The target is a hydrolase from the Terrabacteria group.

Target sequence: MDVIDKKRLIVFLDSGDTLVDESTEVRDEDGIVVSADLIPGAAEMVKTLHSLGFTLALVADGDAQSFKNVLSQHRLHDYFDALIISELIKATKPSPRMFKAAIGALNGSEADFARTVMVGNNLSRDIKGANALGIISVFQSWTPRYPHTPADESEQPAYTISEPMQLIELVNRLEMELGAAETEGESSEPRKVRQERQERQERQAKGAGDHAAF

Starting binder sequence: VKIVEFSLNSLIREEIFELVDAIRSGYLEFFEEIDIDVEELEEVLKRRGLEDYEEVKEALEKLR

Computed backbone of the complex, before any changes:
């Protein structure tokens, strides 16, 4: 069985009511979540995305210890490449700082927002924050806890899912679309001079990877 | 797995070059929330393949 190369698409996942059923959270006296159940299909979704070669980041508002506890409980911690947690970043969604921190931790640039999805259940945080940066927004509609109707265009998701495993077909399709677009874009697409120069210099300086592995 | 704090690791490439430019000019105030340690900056720059840019070398010289 051949080793599967990393996908181009980057997947950001919210936690509460996107992976974790918040209604099942058990908190200690300091308010730290010590246990919770996952939404049906969430563990399988995370493991499948990882096995397919997608880069995964958790992008979540809350306490770092709470997320560590729940990810460890379900043995999901090591499937993520990065954990972006508002307590440690000192910002919350929809602040661009949360999404930029995730891309920064992945050694990325502004060019990477367009090959990133943000999956979340909160229109005014997850969807609005993603839309503002050109990140592909995926609304997880499983929970009744938060509004399902966008308040304005900034909250309009690009895609909607209602259960975790529906994400797999979506990201596979988006990955294929990225591959097709890159093939067409190689011909002569104008780019911002500064970013193109930095990317070329970075390739020359490092011998950085390319898309040949796909 | 990386558990990410607001630090040099949380900056995107464009922000790292903004920091490099600020170091070269001696004007660091918009990065005041990040402590700059030359060893940490060198590590981040090496990991990202940015250590050979001339502006990066100049910035590192100013910090030592």

All structures and binding effects described here are inferred by computation, and none has been observed experimentally.

## Trial 1: F6Y+G49D

Binder F6 shares a backbone hydrogen bond with target L88 and rests against target I89 and R97, while binder G49 has no lasting contact. The variant is a better predicted binder and becomes the incumbent. Y6 keeps the same partners and D49 remains unengaged. A hydroxyl may suit a ring lying beside arginine, but the contacts do not explain the gain.

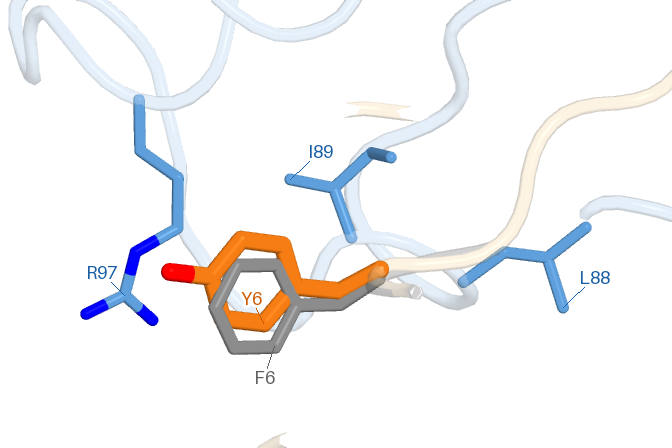
F6Y with target L88, I89 and R97, showing the old side chain in gray, the new in orange and target residues in blue. Here and below, any dashes link polar atoms that lie close in one sampled model; the text goes by what most predictions agree on, which may be fewer bonds.

## Trial 2: S10T+R13E

Binder S10 lies against target A101, and binder R13 touches target S109 and bonds to G108, backbone to backbone. The pair is superior by the score and is carried forward. Both positions keep their partners in a shifted pose, and binder I3 reaches target I85. Threonine's methyl may fit against alanine, or glutamate may suit the nearby target E110 less badly than its charge suggests; neither swap is isolated.

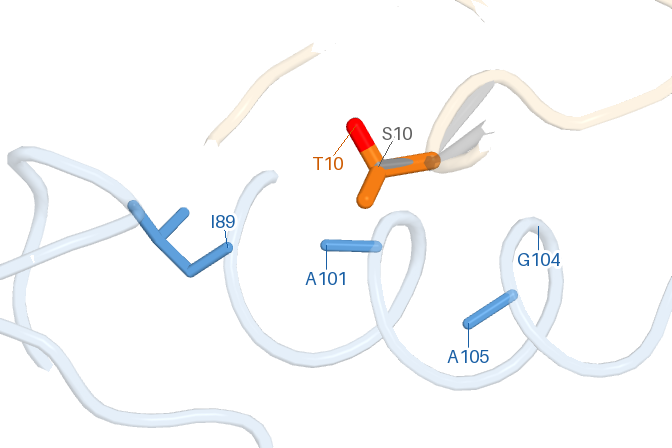
S10T with target I89, A101, G104 and A105, the old binder overlaid on the new pose.

## Trial 3: I3Q+E15K

Binder I3 nestles against target K68, L83, I85 and L88, while binder E15 grazes target K100. The result is a far poorer predicted binder, with no reliable placement on the target. Glutamine probably suits this largely hydrophobic patch badly, and K15 may be repelled by K100.

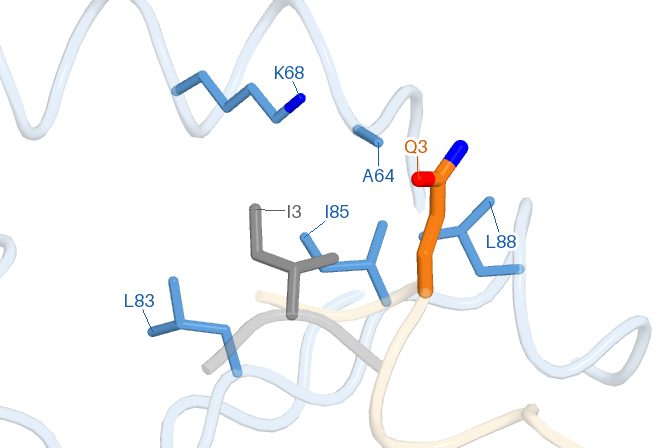
I3Q with target A64, K68, L83, I85 and L88, the variant overlaid on the earlier pose.

## Trial 4: E13Y+F17Y

Binder E13 holds the backbone bond to target G108 and touches S109; binder F17 has no regular partner. By the score, this variant is far inferior. Y13 keeps both contacts and adds target V193, and Y17 meets target R197, but binder I3 loses target I85. The added contacts evidently do not compensate for the loss at I3 or of the carboxylate.

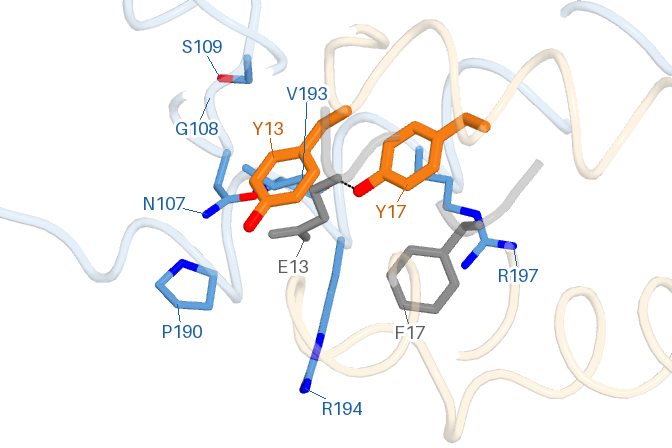
E13Y+F17Y with target G108, S109, V193 and R197.

## Trial 5: T10A+R47E

Binder T10 sits on target A101, and binder R47 lies against target N107 and hydrogen-bonds to it. These swaps give a poorer predicted binder. Both positions retain those contacts, and A10 adds a backbone hydrogen bond to target R97. The pose moves, however, separating binder I3 from target I85, binder E5 from target L88 and binder E33 from target R97, which may explain the decline.

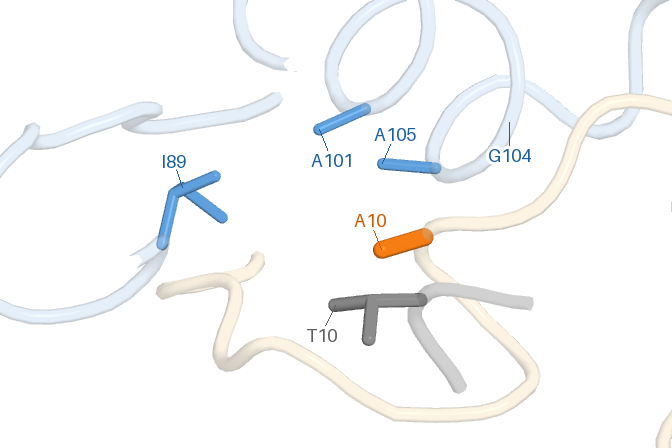
T10A with target I89, A101, G104 and A105.

## Trial 6: T10A+I12T

Alanine again replaces binder T10 at target A101, now with a swap of binder I12, which leans on target K100 and I103. The combination is inferior by the score. T12 hydrogen-bonds to target E110 but leaves I103, and the I85 contact and binder E33's salt bridge again disappear. A polar bond may be poor compensation for hydrophobic packing.

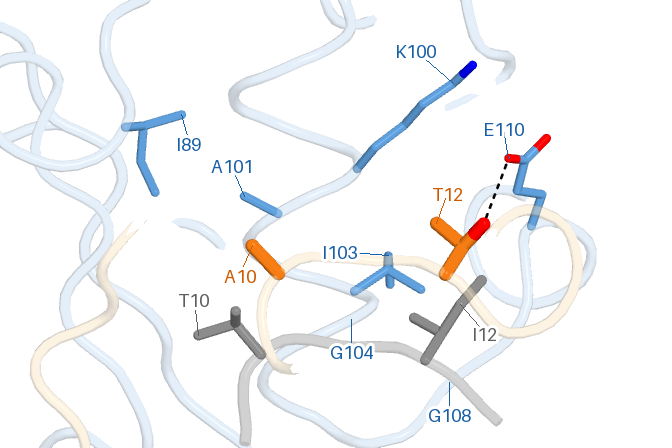
I12T+T10A with target K100, A101, I103 and E110.

## Trial 7: K2R+R47W

Binder K2 hydrogen-bonds to the backbones of target D78, F80 and L83 and touches F80 and D81; binder R47 bonds to target N107. A far poorer predicted binder results. In the altered pose, R2 has no persistent contact and W47 touches N107 without a hydrogen bond. Preserving the charge at position 2 does not preserve its interactions, and polar bonds lost at both sites plausibly contribute.

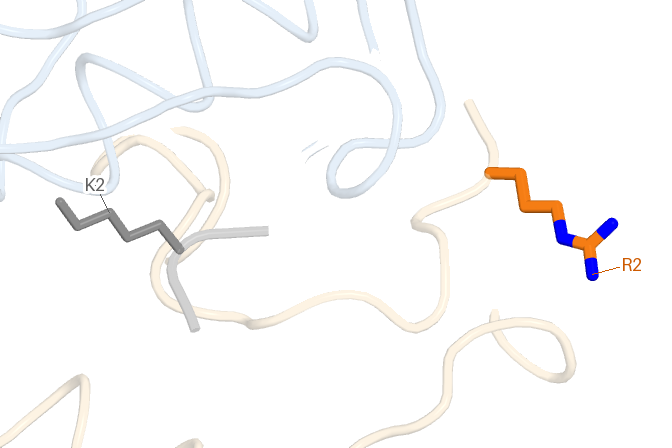
K2R, the old binder overlaid on the new pose, with no target residue near enough to draw.

## Trial 8: T10A+E13N

Binder T10 contacts target A101, and binder E13 contacts target G108 and S109. The variant is far inferior by the score. These contacts survive, but the pose shifts. As in both earlier T10A variants, A10 bonds to target R97 while binder I3 loses target I85 and binder E33 loses its salt bridge. The repetition suggests that threonine helps seat the loop, although N13 may add to the cost.

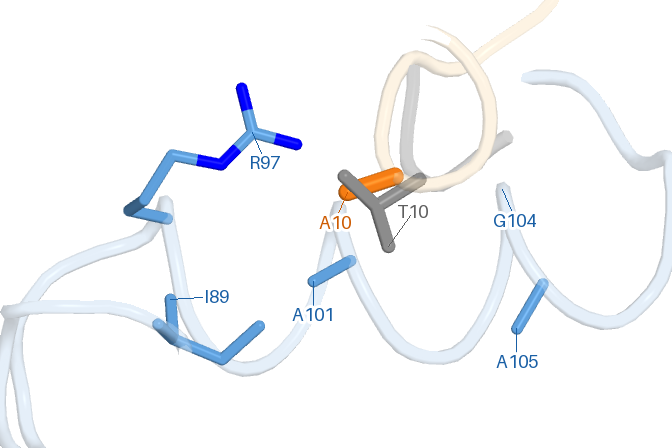
T10A with target I89, R97, A101, G104 and A105.

## Trial 9: V4E+E55D

Binder V4 only brushes target L83, I84, L88, I89 and A105, and binder E55 has no stable contact. The swaps yield a better predicted binder, which takes over as the incumbent. E4 forms a backbone hydrogen bond with target L83 and rests on I84 and A105. Binder V1 now bonds to target H77 and binder I3 reaches target A64, although binder K2 loses its L83 bond. The gain may reflect a better seated N-terminus, but D55, still unengaged, cannot be excluded.

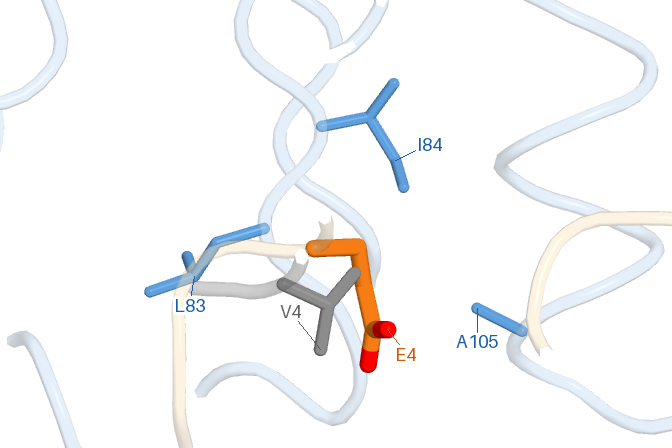
V4E with target L83, I84 and A105.

## Trial 10: E13D+E33Q

Binder E13 adjoins target G108 and S109, and binder E33 forms a salt bridge with target R97. This pair makes a poorer predicted binder. D13 retains its contacts, whereas Q33 disengages. Removing the charge opposite R97 is a likely cost, which new contacts from binder F17 and L50 to target R197 do not offset.

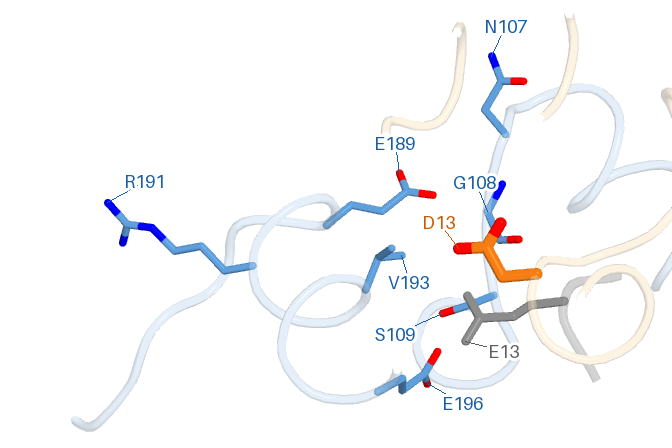
E13D with target N107, G108, S109 and R191.

## Trial 11: N9K+Y53S

Binder N9 shares a backbone hydrogen bond with target A105, while binder Y53 has no consistent partner. The score rates the variant far inferior. K9 merely skims target G104 and A105, S53 stays unengaged, and the binder's contacts with target H77 through V1 and A64 through I3 are lost. Asparagine may favor a loop shape that presents the backbone to A105.

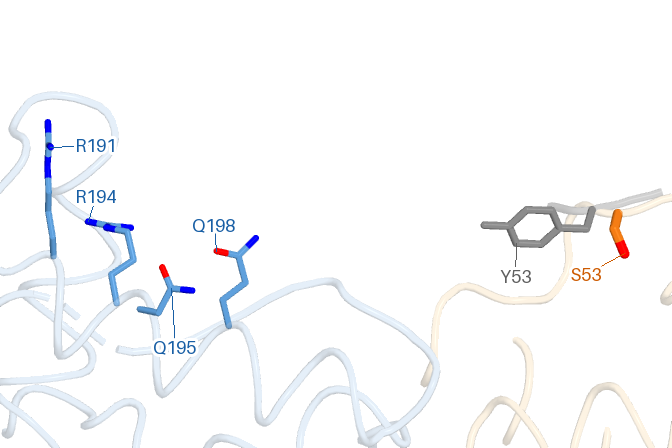
Y53S with target R191, R194, Q195 and Q198.

## Trial 12: I12L+E54Q

Binder I12 lies against target K100, I103 and E110; binder E54 has no lasting contact. The variant proves inferior by the score. L12 keeps K100 and I103 and exchanges E110 for target S109 and F113, while Q54 gains nothing. Since leucine is also hydrophobic, isoleucine's branching may matter, though the contacts show no clear defect.

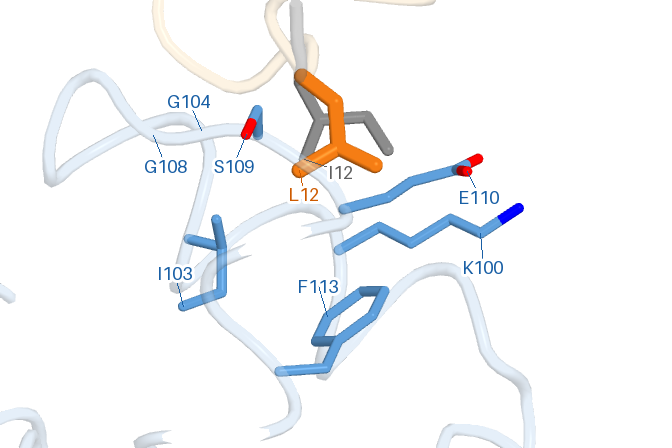
I12L with target K100, I103, S109, E110 and F113.

## Trial 13: N9Y+D55E

Binder N9 supplies the backbone bond to target A105, and binder D55 has no regular partner. Together the swaps produce a poorer predicted binder. Y9 makes only glancing contact with target G104 and A105, E55 stays unengaged, and binder R47 loses its bond to target N107. Two quite different replacements have now lost the A105 bond, supporting a structural role for N9.

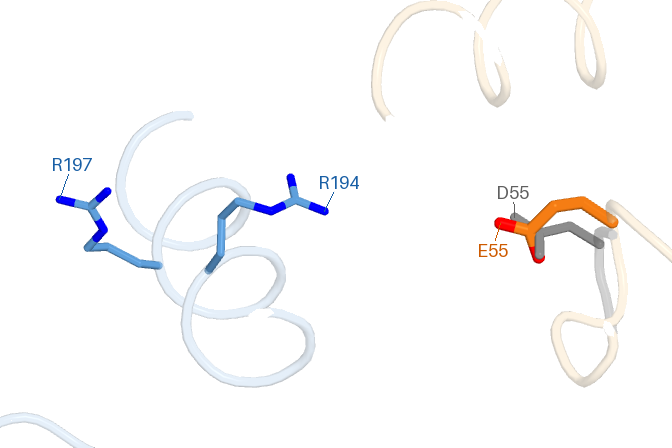
D55E with target R194 and R197.

## Trial 14: E4P+E33Q

Binder E4 bonds to the backbone of target L83 and touches I84 and A105; binder E33 pairs with target R97. By the score, the variant is inferior. P4 keeps only I84, Q33 hardly reaches R97, and binder I3 loses target A64 and I85. Proline has no backbone NH to donate, which probably disrupts the pairing with L83 even though binder K2 takes up a bond there.

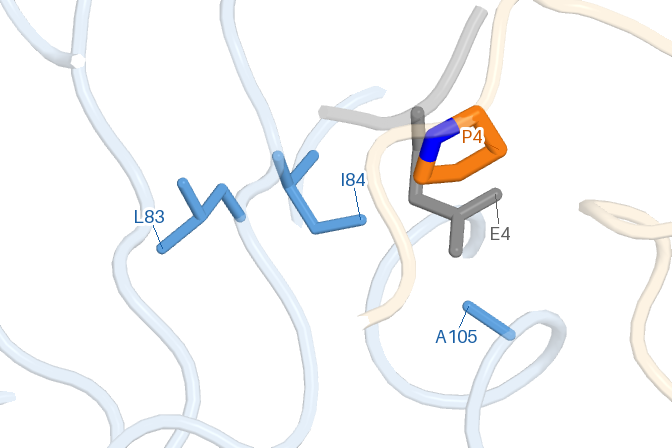
E4P with target L83, I84 and A105.

## Trial 15: K2E+E14Q

Binder K2 now only grazes target H77 and L83. Binder E14 touches target S109 and E110 and hydrogen-bonds to the E110 backbone, despite their like charges. The outcome is a far poorer predicted binder. Neither new residue holds a contact, and binder R48 loses its bond to target N107. E14's hydrogen bond may outweigh the repulsion, and E2 may be unwelcome near target D78 and D81.

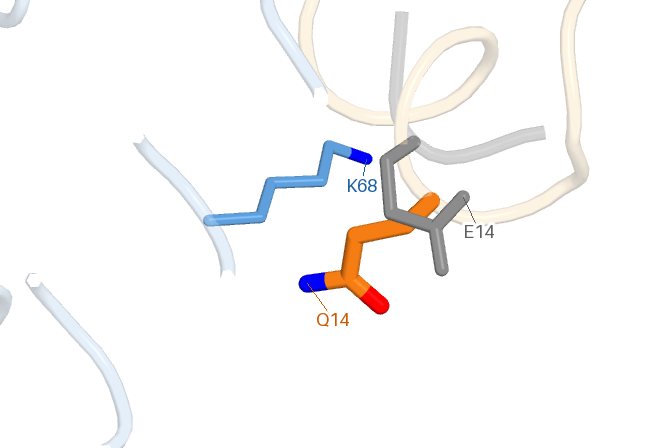
E14Q with target K68, the old binder overlaid on the new pose.

## Trial 16: E14I+E33W

Binder E14 bonds to the backbone of target E110, and binder E33 bridges to target R97. The variant is far inferior by the score, and no dependable pose emerges. Neither hydrophobic replacement can reproduce its predecessor's polar interaction, so two anchors are probably lost together.

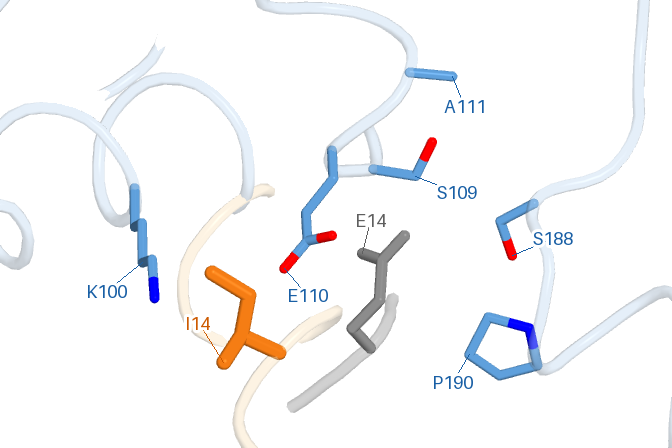
E14I with target K100, S109 and E110, the variant overlaid on the earlier pose.

## Trial 17: E13M+R24K

Binder E13 meets target G108 and S109, while binder R24 has no persistent contact. This is a poorer predicted binder than the incumbent. M13 keeps the same partners and K24 finds none, leaving the decline unexplained by contacts.

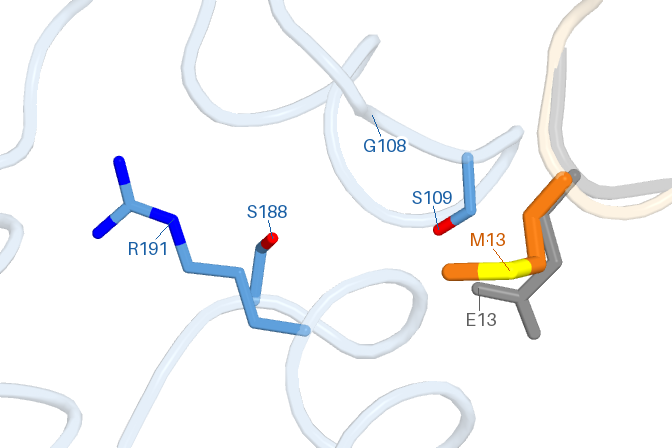
E13M with target G108, S109, S188 and R191.

## Trial 18: Y6F+I12D

Binder Y6 bonds to the backbone of target L88 and rests on I89 and R97; binder I12 touches target K100, I103 and E110. The swaps give a far poorer predicted binder that cannot be placed with confidence. Phenylalanine was tolerated in the starting design, so suspicion falls on D12, which would put a negative charge beside hydrophobic I103 and acidic E110.

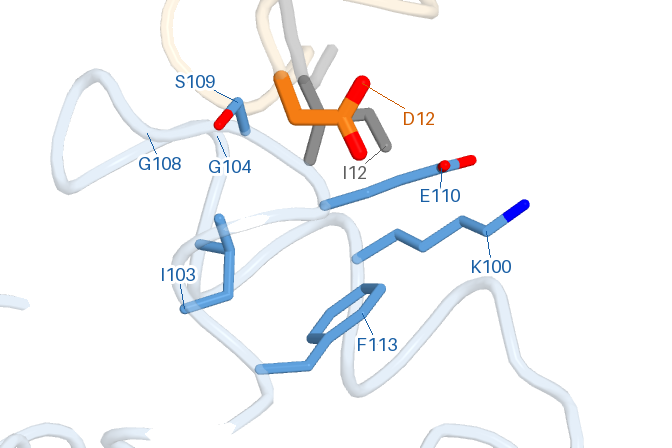
I12D with target K100, I103 and E110, the variant overlaid on the earlier pose.

## The final design and the target's preferences

The best design comes from trial 9 and carries V4E+F6Y+S10T+R13E+G49D+E55D. It is a far better predicted binder than the starting design, with a confidently modelled interface.

Final binder sequence: VKIEEYSLNTLIEEEIFELVDAIRSGYLEFFEEIDIDVEELEEVLKRRDLEDYEDVKEALEKLR

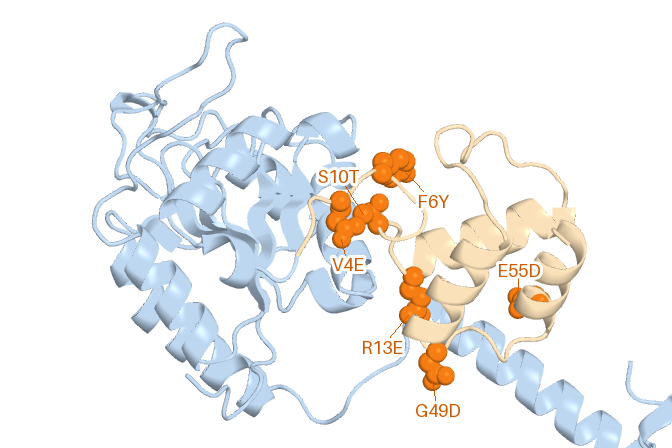
The final complex, with the target in pale blue, the binder in pale orange and side chains changed from the start as orange spheres.

Because every trial pairs two swaps, preferences at single positions remain inferences. The predictions favor an extended N-terminal segment whose backbone bonds to the target: binder E4 to L83, Y6 to L88, N9 to A105 and E13 to G108. Along it, they favor isoleucine at position 3 for the target patch of A64, L83, I85 and L88, an aromatic ring at 6 against target I89 and R97, threonine at 10 on target A101, and isoleucine at 12 against target K100 and I103.

Among polar contacts, the predictions favor binder E14 at the backbone of target E110, binder E33 opposite target R97, and binder R47 and R48 at target N107. Glutamate fares best at position 13, although every residue tried there keeps the same backbone bond.

The predictions disfavor polar residues at binder positions 3 and 12, proline at 4, long or bulky replacements at 9, alanine at 10, replacement of K2, and removal of the carboxylates at 14 and 33. New contacts with target V193 and R197 bring no predicted advantage in the variants that make them.